# Side-chain replacements in an antibody Fv modelled against a YcxB-like domain

The binder covered a glycine-rich loop near the N-terminus of the target, a YcxB-like protein domain-containing protein, together with the neighbouring strands and the loops that follow them. This surface mixed exposed backbone with polar, charged and hydrophobic side chains.

Target sequence: MTKINWGKGGSFNHGRVEGTDYRCERYAIGDKDNKEYWYMLADNHLTYLCAKGPFSTVEERDQHIIKEVEKRHESTNHR

Starting Fv sequence: VH: DVQLVESGGGLVQPGGSLRLSCTVSGITLSNNVMTWVRQAPGKGLEYIGYIIGDRAYSYADSVKGRFTISKDTSKNTVYLQMNSLRAEDTAVYYCARQKVTGRFLDLWGQGTLVTVSS VL: DIQMTQSPSTLSASVGDRVTITCQSSQNDDDQIDLSWYQQKPGKAPKLLIYWADTLESGVPSRFSGSGSGTEFTLTISSLQPDDFATYYCAGSWNPPRWTFGQGTKLEIK

A model of the two together, with the target as the first chain:
Amino acid sequence: MTKINWGKGGSFNHGRVEGTDYRCERYAIGDKDNKEYWYMLADNHLTYLCAKGPFSTVEERDQHIIKEVEKRHESTNHR
Amino acid sequence: DVQLVESGGGLVQPGGSLRLSCTVSGITLSNNVMTWVRQAPGKGLEYIGYIIGDRAYSYADSVKGRFTISKDTSKNTVYLQMNSLRAEDTAVYYCARQKVTGRFLDLWGQGTLVTVSS
Amino acid sequence: DIQMTQSPSTLSASVGDRVTITCQSSQNDDDQIDLSWYQQKPGKAPKLLIYWADTLESGVPSRFSGSGSGTEFTLTISSLQPDDFATYYCAGSWNPPRWTFGQGTKLEIK
């Protein structure tokens, strides 16, 4: 199962997608009661690939990251 | 050799307006997060806001409602429109690139000085 | 609104000394901060040194290091060189994404 390894204190918003060369960054925009969740996806050189959102939950955003990475990772491997 | 070059600084009276430009070479503006940061003489760094895609975000309270960040991708240029200028807006204004997935400013321009004085 | 407080504000030291500068966030969800360190010399733009609290930027000498988590972070220079006398800033970013810089630490030659 693909996992996102999120940073700890000092790198909280940066994620490494386990088993791949993909990196991501998480965003929460809005106030405590009306948050919109976003992400950006990049390669291991931090070159921009895409930005996606809004998502209404953290779980929905994180699952979207995993699906997007799995799709791109499979494409690269079949080449 | 990525370069960021600010321009448009100068002397302006309180209440006036000024537009700064940040011209980018060596990278594609549409694929990068651009940030404005200022520094008053003898003072520390103050974040202003950033632009990603076509929208600017998270303006500092000190400039909210007075400053607007925009871009022109055909000119590879980011703008800072400054309205209702005050003496406390006197500073060197830097543009900087935020690395996409790191929230750190890895590339800075040389800065342009804005002086707000009567 | 997060504030980043650096200490000390001014530090006098000699070539060869080990120095430590600290940066503390005011409060909040302290495990949600992305932390970076910058060096600035008079008349020059800031230069990135450390990102993700402890990761050295390419081309930065290995005598620089960062550490910390939560609300407290440190920049350490293990053996000062003449080129290291400058002002140092930490910066925190969180959500909604915006930057807050520390007030700066001026490192002066003793």

All structures were predicted, and the effect of each change came from comparing modelled interfaces, not from experiment. Binder residues are marked HC (heavy chain) or LC (light chain) and numbered sequentially along each chain; unmarked residues belong to the target. Each step was compared with the parent sequence, meaning the best design up to that point.

## Step 1: LC I33M

LC Ile33, in CDR-L1, formed backbone-to-backbone hydrogen bonds with Gly10 and Ser11. Its replacement with methionine was predicted to be neutral, and the parent sequence was kept. LC Met33 retained those bonds and added one to Phe12, while HC Thr101 lost its bond to Glu25. Because this position bound through its backbone, a flexible side chain of similar size probably mattered little.

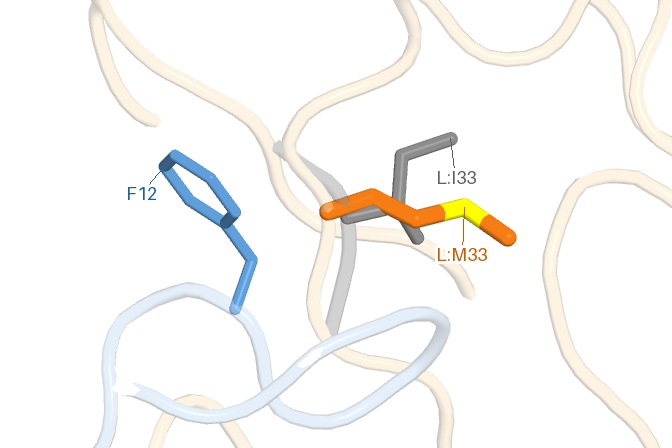
LC I33M is shown beside Phe12, with the old side chain in gray, the new one in orange and the target in blue. Throughout, dashed lines are the polar contacts of just the one model drawn; a bond that most other predictions lack is treated as absent in the text.

## Step 2: LC D34G and LC P96Y

LC Asp34, in CDR-L1, packed against Ser11 and Asn13 and hydrogen-bonded to the Asn13 side chain and the backbone of Phe12 and Asn13, despite lying near the like-charged Glu25. LC Pro96, in CDR-L3, only grazed Ala28 and Gly30. The modelled interaction got weaker, and the pair was dropped. LC Gly34 merely brushed Gly10, LC Tyr96 hardly reached Ala28, and the binder shifted position. Losing the aspartate's hydrogen bonds was a plausible cause, although the two replacements were not separated.

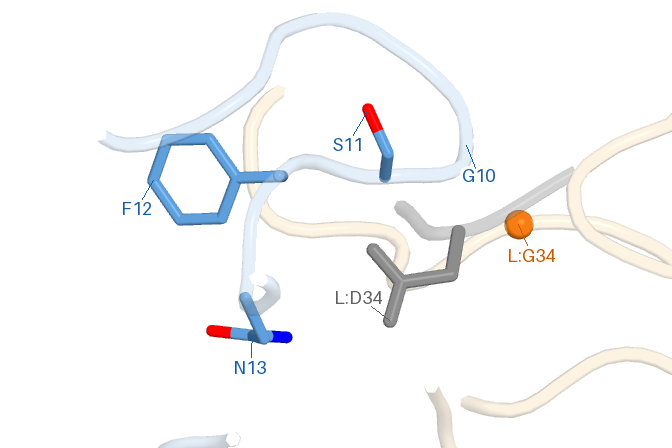
LC D34G is shown with Gly10, Ser11, Phe12 and Asn13.

## Step 3: HC T101L

HC Thr101, in CDR-H3, rested on Cys24 and Glu25, and its backbone hydrogen-bonded to His14 and Glu25. Predicted affinity was essentially unchanged with leucine, so threonine stayed. HC Leu101 lost the bonds but spread its contacts to Arg23, Met40, Ala42 and Leu46. The wider packing may have offset the polar losses.

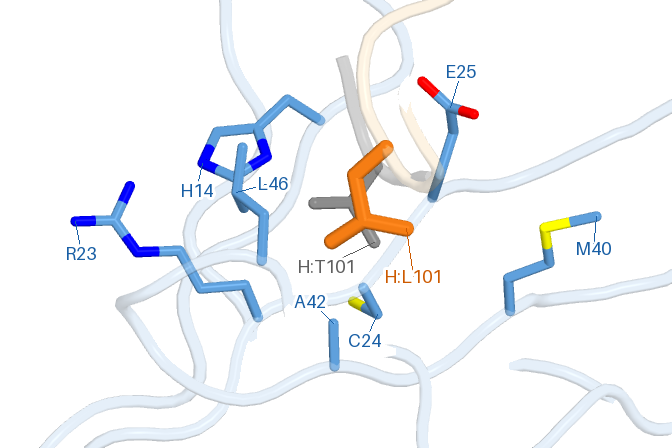
HC T101L is shown among His14, Arg23, Cys24, Glu25, Met40, Ala42 and Leu46.

## Step 4: LC Q32E and LC W94H

LC Gln32, in CDR-L1, lay against Phe12, and LC Trp94, in CDR-L3, made marginal contact with Asn13. Together the replacements were predicted to be beneficial, and this design became the parent sequence. LC Glu32 still lay against Phe12, while LC His94 had no consistent partner. CDR-H3 exchanged some contacts for hydrogen bonds from the HC Val100 backbone to Tyr27 and from HC Thr101 to the Leu46 backbone. The benefit may have been indirect and could not be assigned to either replacement.

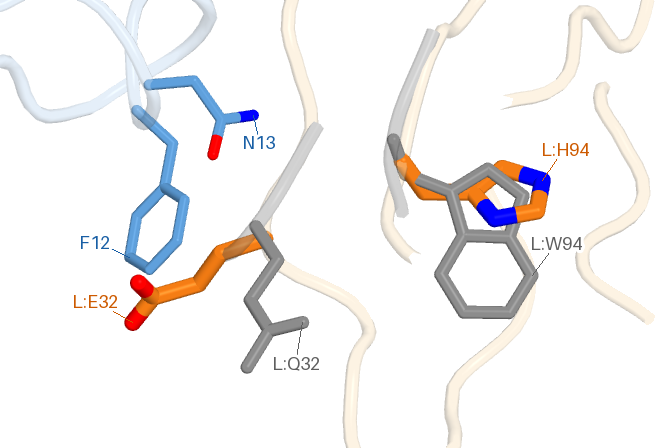
LC Q32E and LC W94H are shown with Phe12 and Asn13.

## Step 5: LC S93A and LC P96T

In CDR-L3, LC Ser93 had no stable target contact, and LC Pro96 skimmed Ala28 and Gly30. The variant was expected to be a weaker binder and was set aside. LC Ala93 scarcely reached Asn13, and LC Thr96 only brushed Ala28 and Lys35. Both newly acquired CDR-H3 hydrogen bonds disappeared. Removing a hydroxyl or a rigid proline may have altered the loop, but the local contacts offered little explanation.

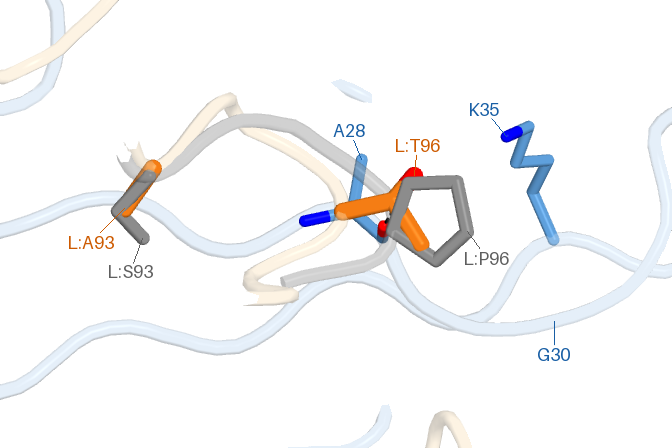
LC P96T and LC S93A are shown with Ala28, Gly30 and Lys35.

## Step 6: HC T101V

HC Thr101 now packed against Ala42 and Tyr48 and hydrogen-bonded to the Leu46 backbone. Valine was predicted to be neutral and was not adopted. HC Val101 lacked that bond and contacted Cys24, Glu25, Met40 and Ala42. As with leucine, nonpolar packing appeared able to stand in for the hydroxyl.

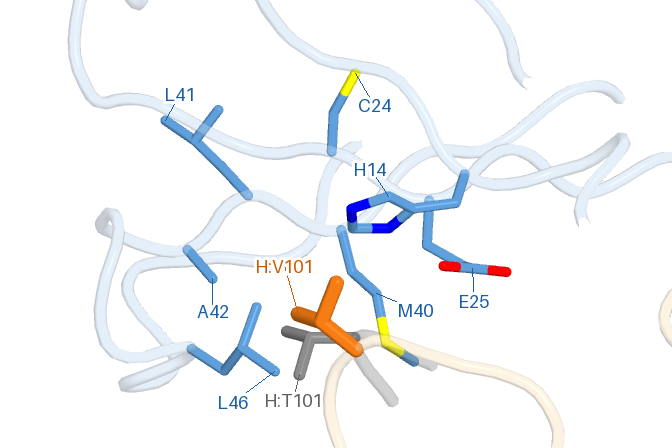
HC T101V is shown among His14, Cys24, Glu25, Met40, Leu41, Ala42 and Leu46.

## Step 7: LC D34S

LC Asp34 still packed against Ser11 and Asn13 and hydrogen-bonded to Phe12 and Asn13. With serine, predicted affinity was much lower, and the parent sequence stood. LC Ser34 made only glancing contact with Gly10, Asn13 and Glu25, and neighbouring LC Ile33 lost its backbone bond to Gly10. A short hydroxyl apparently could not replace a carboxylate that accepted hydrogen bonds along the loop, even though it removed the like charge near Glu25.

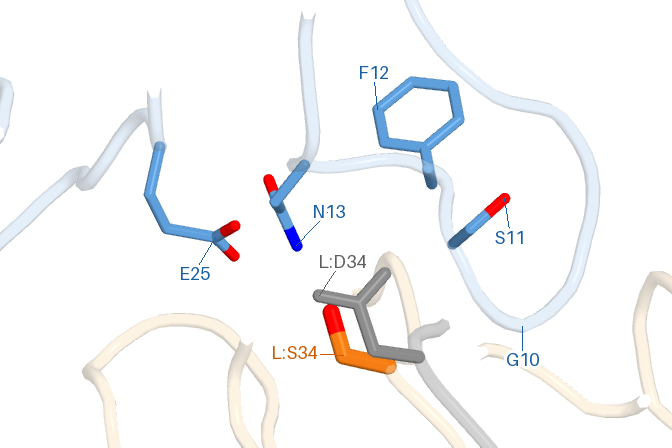
LC D34S is shown with Gly10 through Asn13 and with Glu25.

## Step 8: HC K99A and LC D34E

HC Lys99, in CDR-H3, lightly touched Tyr27, while LC Asp34 held its bonds to Phe12 and Asn13. This combination was predicted to be deleterious and was discarded. HC Ala99 grazed Met40 and Tyr48. LC Glu34 bonded to Asn13 but not Phe12, and the binder moved on the target. The longer acid may have fitted the loop poorly, though the lysine replacement could also have contributed.

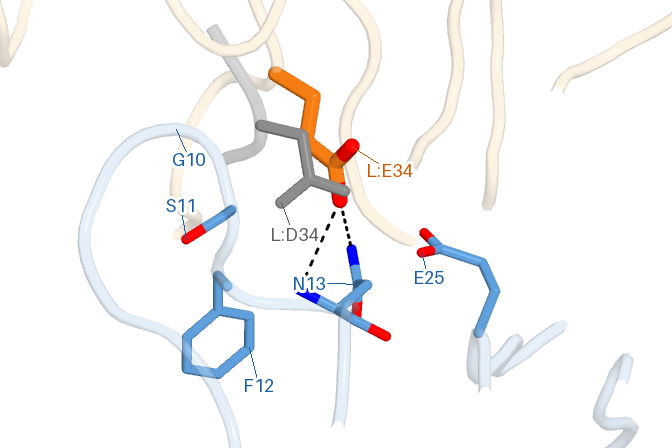
LC D34E is shown with Gly10 through Asn13 and with Glu25.

## Step 9: HC V100Y and LC W52D

HC Val100, in CDR-H3, packed against Met40 and Tyr48, with its backbone bonded to Tyr27. LC Trp52, in CDR-L2, covered Ser11, His14 and Leu46. Predicted affinity was lower, so neither replacement was retained. HC Tyr100 contacted Ala42 and Tyr48 but lost Met40 and Tyr27. LC Asp52 kept Ser11 and hydrogen-bonded to His14 but no longer reached Leu46. Lost packing at either position could have been responsible.

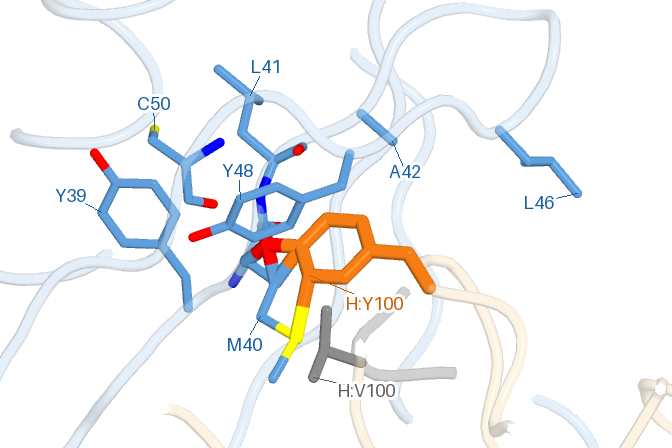
HC V100Y is shown with Tyr39, Met40, Leu41, Ala42, Leu46, Tyr48 and Cys50.

## Step 10: LC W52Q

LC Trp52, spanning Ser11, His14 and Leu46, was next replaced on its own. The modelled interaction weakened, and tryptophan was kept. LC Gln52 packed against Ser11 alone. Together with the aspartate variant, this suggested that a broad aromatic ring covered the patch better than a smaller polar group.

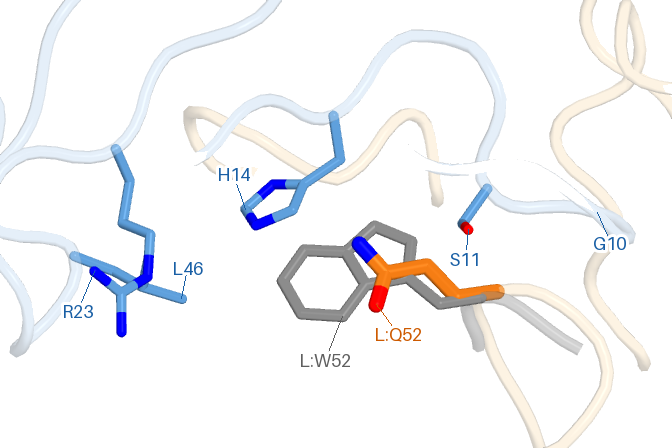
LC W52Q is shown with Gly10, Ser11, His14, Arg23 and Leu46.

## Step 11: LC D34Y and LC P97T

LC Asp34 was bonded to Phe12 and Asn13, and LC Pro97, in CDR-L3, rested on Tyr27 and Ile29. The double variant was expected to be a weaker binder and was not carried forward. LC Tyr34 bonded to the backbone of Asn13 and His14 and packed against Asn13 and Glu25, while LC Thr97 kept only Ile29. The binder shifted, perhaps to accommodate the ring, although the lost Tyr27 contact may also have mattered.

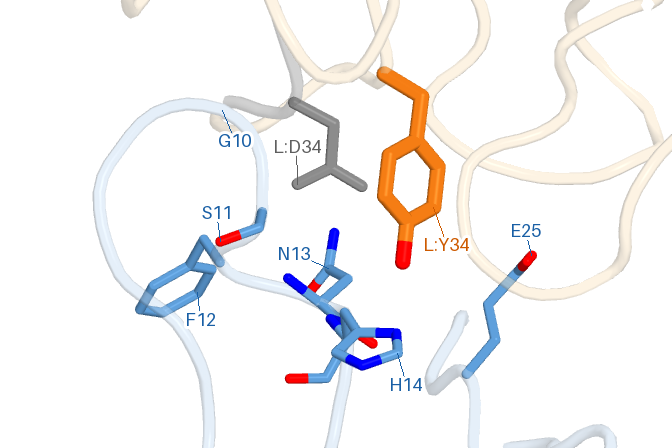
LC D34Y is shown with Gly10 through His14 and with Glu25.

## Step 12: LC E32Q and LC I33Y

LC Glu32, which lay against Phe12, reverted to glutamine, and LC Ile33, backbone-bonded to Gly10, became tyrosine. The pair was predicted to be deleterious, leaving the parent sequence in place. LC Gln32 kept the Phe12 contact, but LC Tyr33 lost the backbone bond and only skimmed Gly10 to Phe12. A rigid ring may have disturbed a pairing that methionine had preserved, though the reversion could have shared the blame.

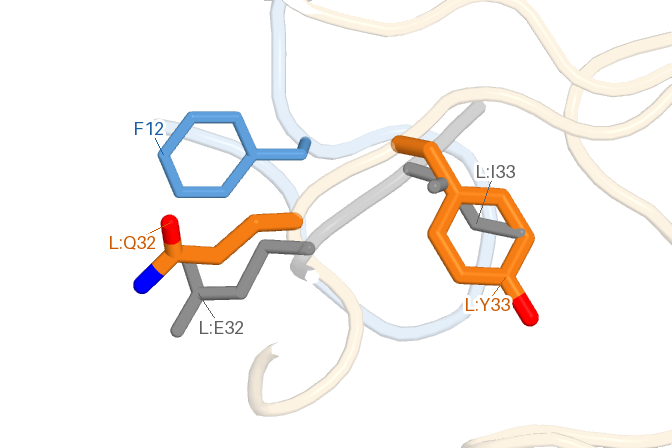
LC I33Y and LC E32Q are shown beside Phe12.

## Step 13: HC Y57F

HC Tyr57, in CDR-H2, packed against Ile29. Predicted affinity was higher with phenylalanine, which entered the parent sequence. HC Phe57 only brushed Ile29, while CDR-H3 rearranged: HC Lys99 regained Leu46, HC Thr101 regained Cys24 and its bond to Glu25, and hydrogen bonds to Tyr27 and Leu46 were lost. Removing a hydroxyl beside a hydrophobic residue may have helped, but the direct contact did not explain the gain.

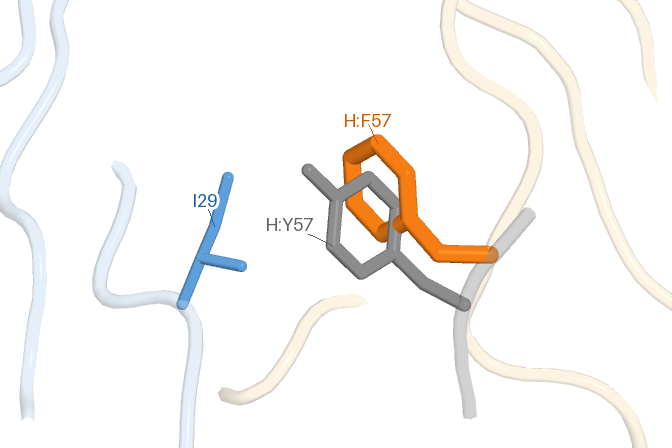
HC Y57F is shown beside Ile29.

## Step 14: LC D34E

In the updated parent sequence, LC Asp34 packed against Ser11 and Asn13 and bonded to the backbone of Phe12 and Asn13. Glutamate, now introduced alone, was predicted to be strongly deleterious and was rejected. LC Glu34 bonded instead to the backbone of Asn13 and His14 and lay near Glu25, with which HC Thr101 lost contact. Since the charge was conserved, the extra methylene probably misplaced the carboxylate.

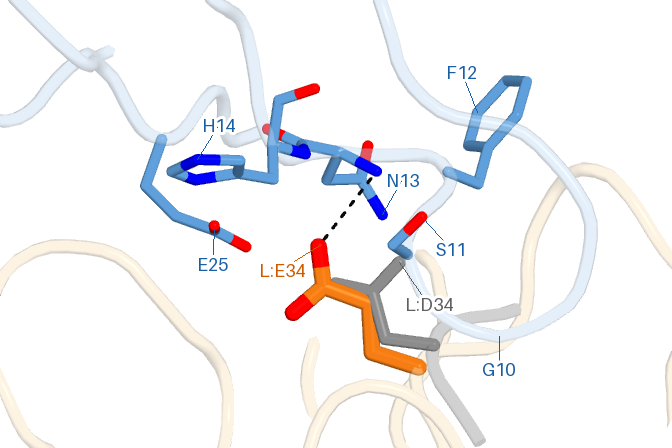
LC D34E is shown with Gly10 through His14 and with Glu25.

## Step 15: HC G102E and LC N95E

HC Gly102, in CDR-H3, lay at the edge of Glu25. LC Asn95, in CDR-L3, hydrogen-bonded to Asn13 and the Ala28 backbone. The modelled interaction got weaker, and both replacements were dropped. HC Glu102 packed against Leu46, displacing HC Lys99 there, and LC Glu95 exchanged its hydrogen bonds for a salt bridge with Lys35. That bridge may not have repaid the loss of the amide, or the added acid near Glu25 may have been unfavourable.

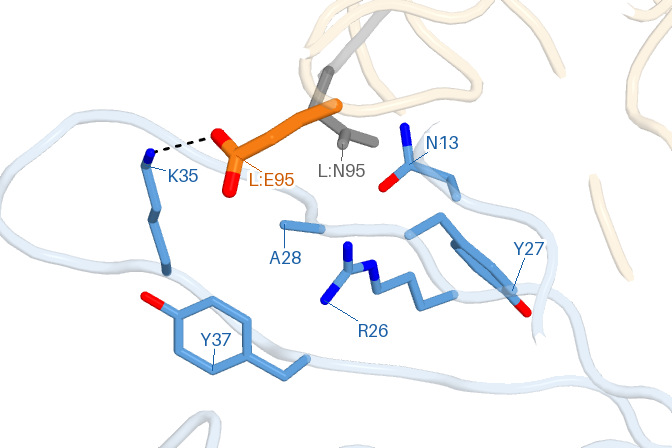
LC N95E is shown with Asn13, Arg26, Tyr27, Ala28, Lys35 and Tyr37.

## Step 16: LC A53N

LC Ala53, in CDR-L2, sat against Gly10. The asparagine variant was expected to be a much weaker binder, so alanine remained. LC Asn53 packed against Gly9 and Gly10 and hydrogen-bonded to the Gly9 backbone. These added contacts did not explain the decline; crowding of the glycine loop or the cost of burying an amide were possible causes.

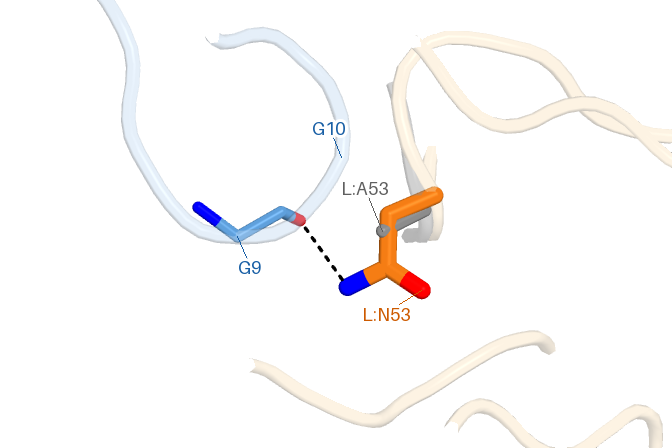
LC A53N is shown with Gly9 and Gly10.

## Step 17: HC K99R and HC F104M

In CDR-H3, HC Lys99 packed against Leu46, which HC Phe104 only grazed. Predicted affinity fell, and the parent sequence was retained. HC Arg99 made slight contact with Glu25 and Leu46 but no salt bridge, and HC Met104 had no lasting target contact. Poorer coverage of Leu46 or altered support for the loop may have been responsible.

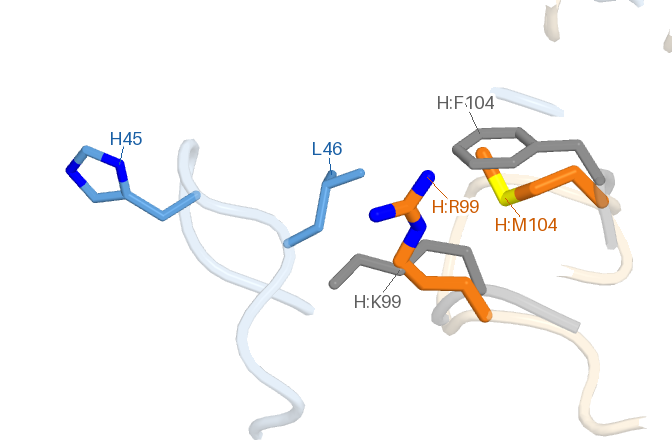
HC K99R and HC F104M are shown with His45 and Leu46.

## Step 18: HC Y50M and LC P97L

HC Tyr50, in CDR-H2, had no regular target contact, and LC Pro97 rested on Tyr27. The combination was predicted to be beneficial and was adopted. HC Met50 likewise stayed clear of the target. LC Leu97 kept Tyr27 and added a backbone-to-backbone hydrogen bond with Ala28, while LC Pro96 settled against Ile29 and Gly30. Unlike proline, leucine has a backbone NH, but so did the earlier threonine, so hydrophobic packing may also have mattered. An indirect contribution from HC Met50 was not excluded.

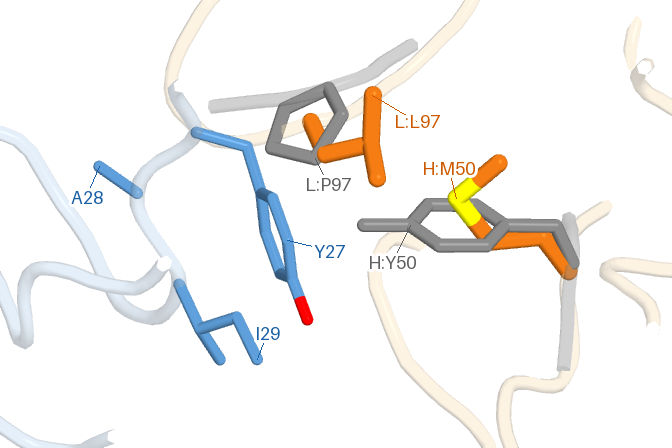
LC P97L and HC Y50M are shown with Tyr27, Ala28 and Ile29.

## Final design

The best design came from step 18 and carried HC Y50M, HC Y57F, LC Q32E, LC W94H and LC P97L. It was expected to be a much stronger binder than the starting Fv, and its interface was predicted with confidence.

Final Fv sequence: VH: DVQLVESGGGLVQPGGSLRLSCTVSGITLSNNVMTWVRQAPGKGLEYIGMIIGDRAFSYADSVKGRFTISKDTSKNTVYLQMNSLRAEDTAVYYCARQKVTGRFLDLWGQGTLVTVSS VL: DIQMTQSPSTLSASVGDRVTITCQSSQNDDDEIDLSWYQQKPGKAPKLLIYWADTLESGVPSRFSGSGSGTEFTLTISSLQPDDFATYYCAGSHNPLRWTFGQGTKLEIK

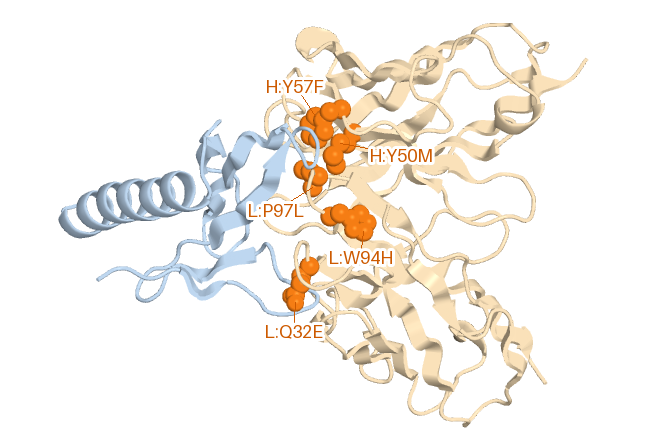
The final complex is shown with the target in pale blue, the binder in pale orange and the side chains that differ from the start as orange spheres.

## What the predictions favoured on this target

At the Gly9 to Asn13 loop, the predictions favoured a close fit to the target backbone. LC Ile33 and LC Leu35 paired with Gly10, and LC Asp34 hydrogen-bonded to Phe12 and Asn13. Every variant lacking that aspartate had lower predicted affinity, with large losses for serine and glutamate alone. Small LC Ala53 suited Gly10, and aromatic LC Trp52 suited Ser11 and His14.

On the strands, HC Arg103 formed a salt bridge with Glu25 and HC Arg55 with Glu36, although neither was varied. LC Asn95 linked Asn13 to Ala28, while HC Lys99 and HC Val100 covered Leu46 and Tyr48. HC position 101 tolerated threonine, valine or leucine. Around Tyr27 and Ile29, the favoured design presented hydrophobic LC Leu97 and HC Phe57.

The predictions argued against resizing LC Asp34, placing a larger polar group at LC position 53, or exchanging LC Trp52 for a smaller polar residue. An added hydrogen bond or salt bridge did not by itself ensure higher predicted affinity.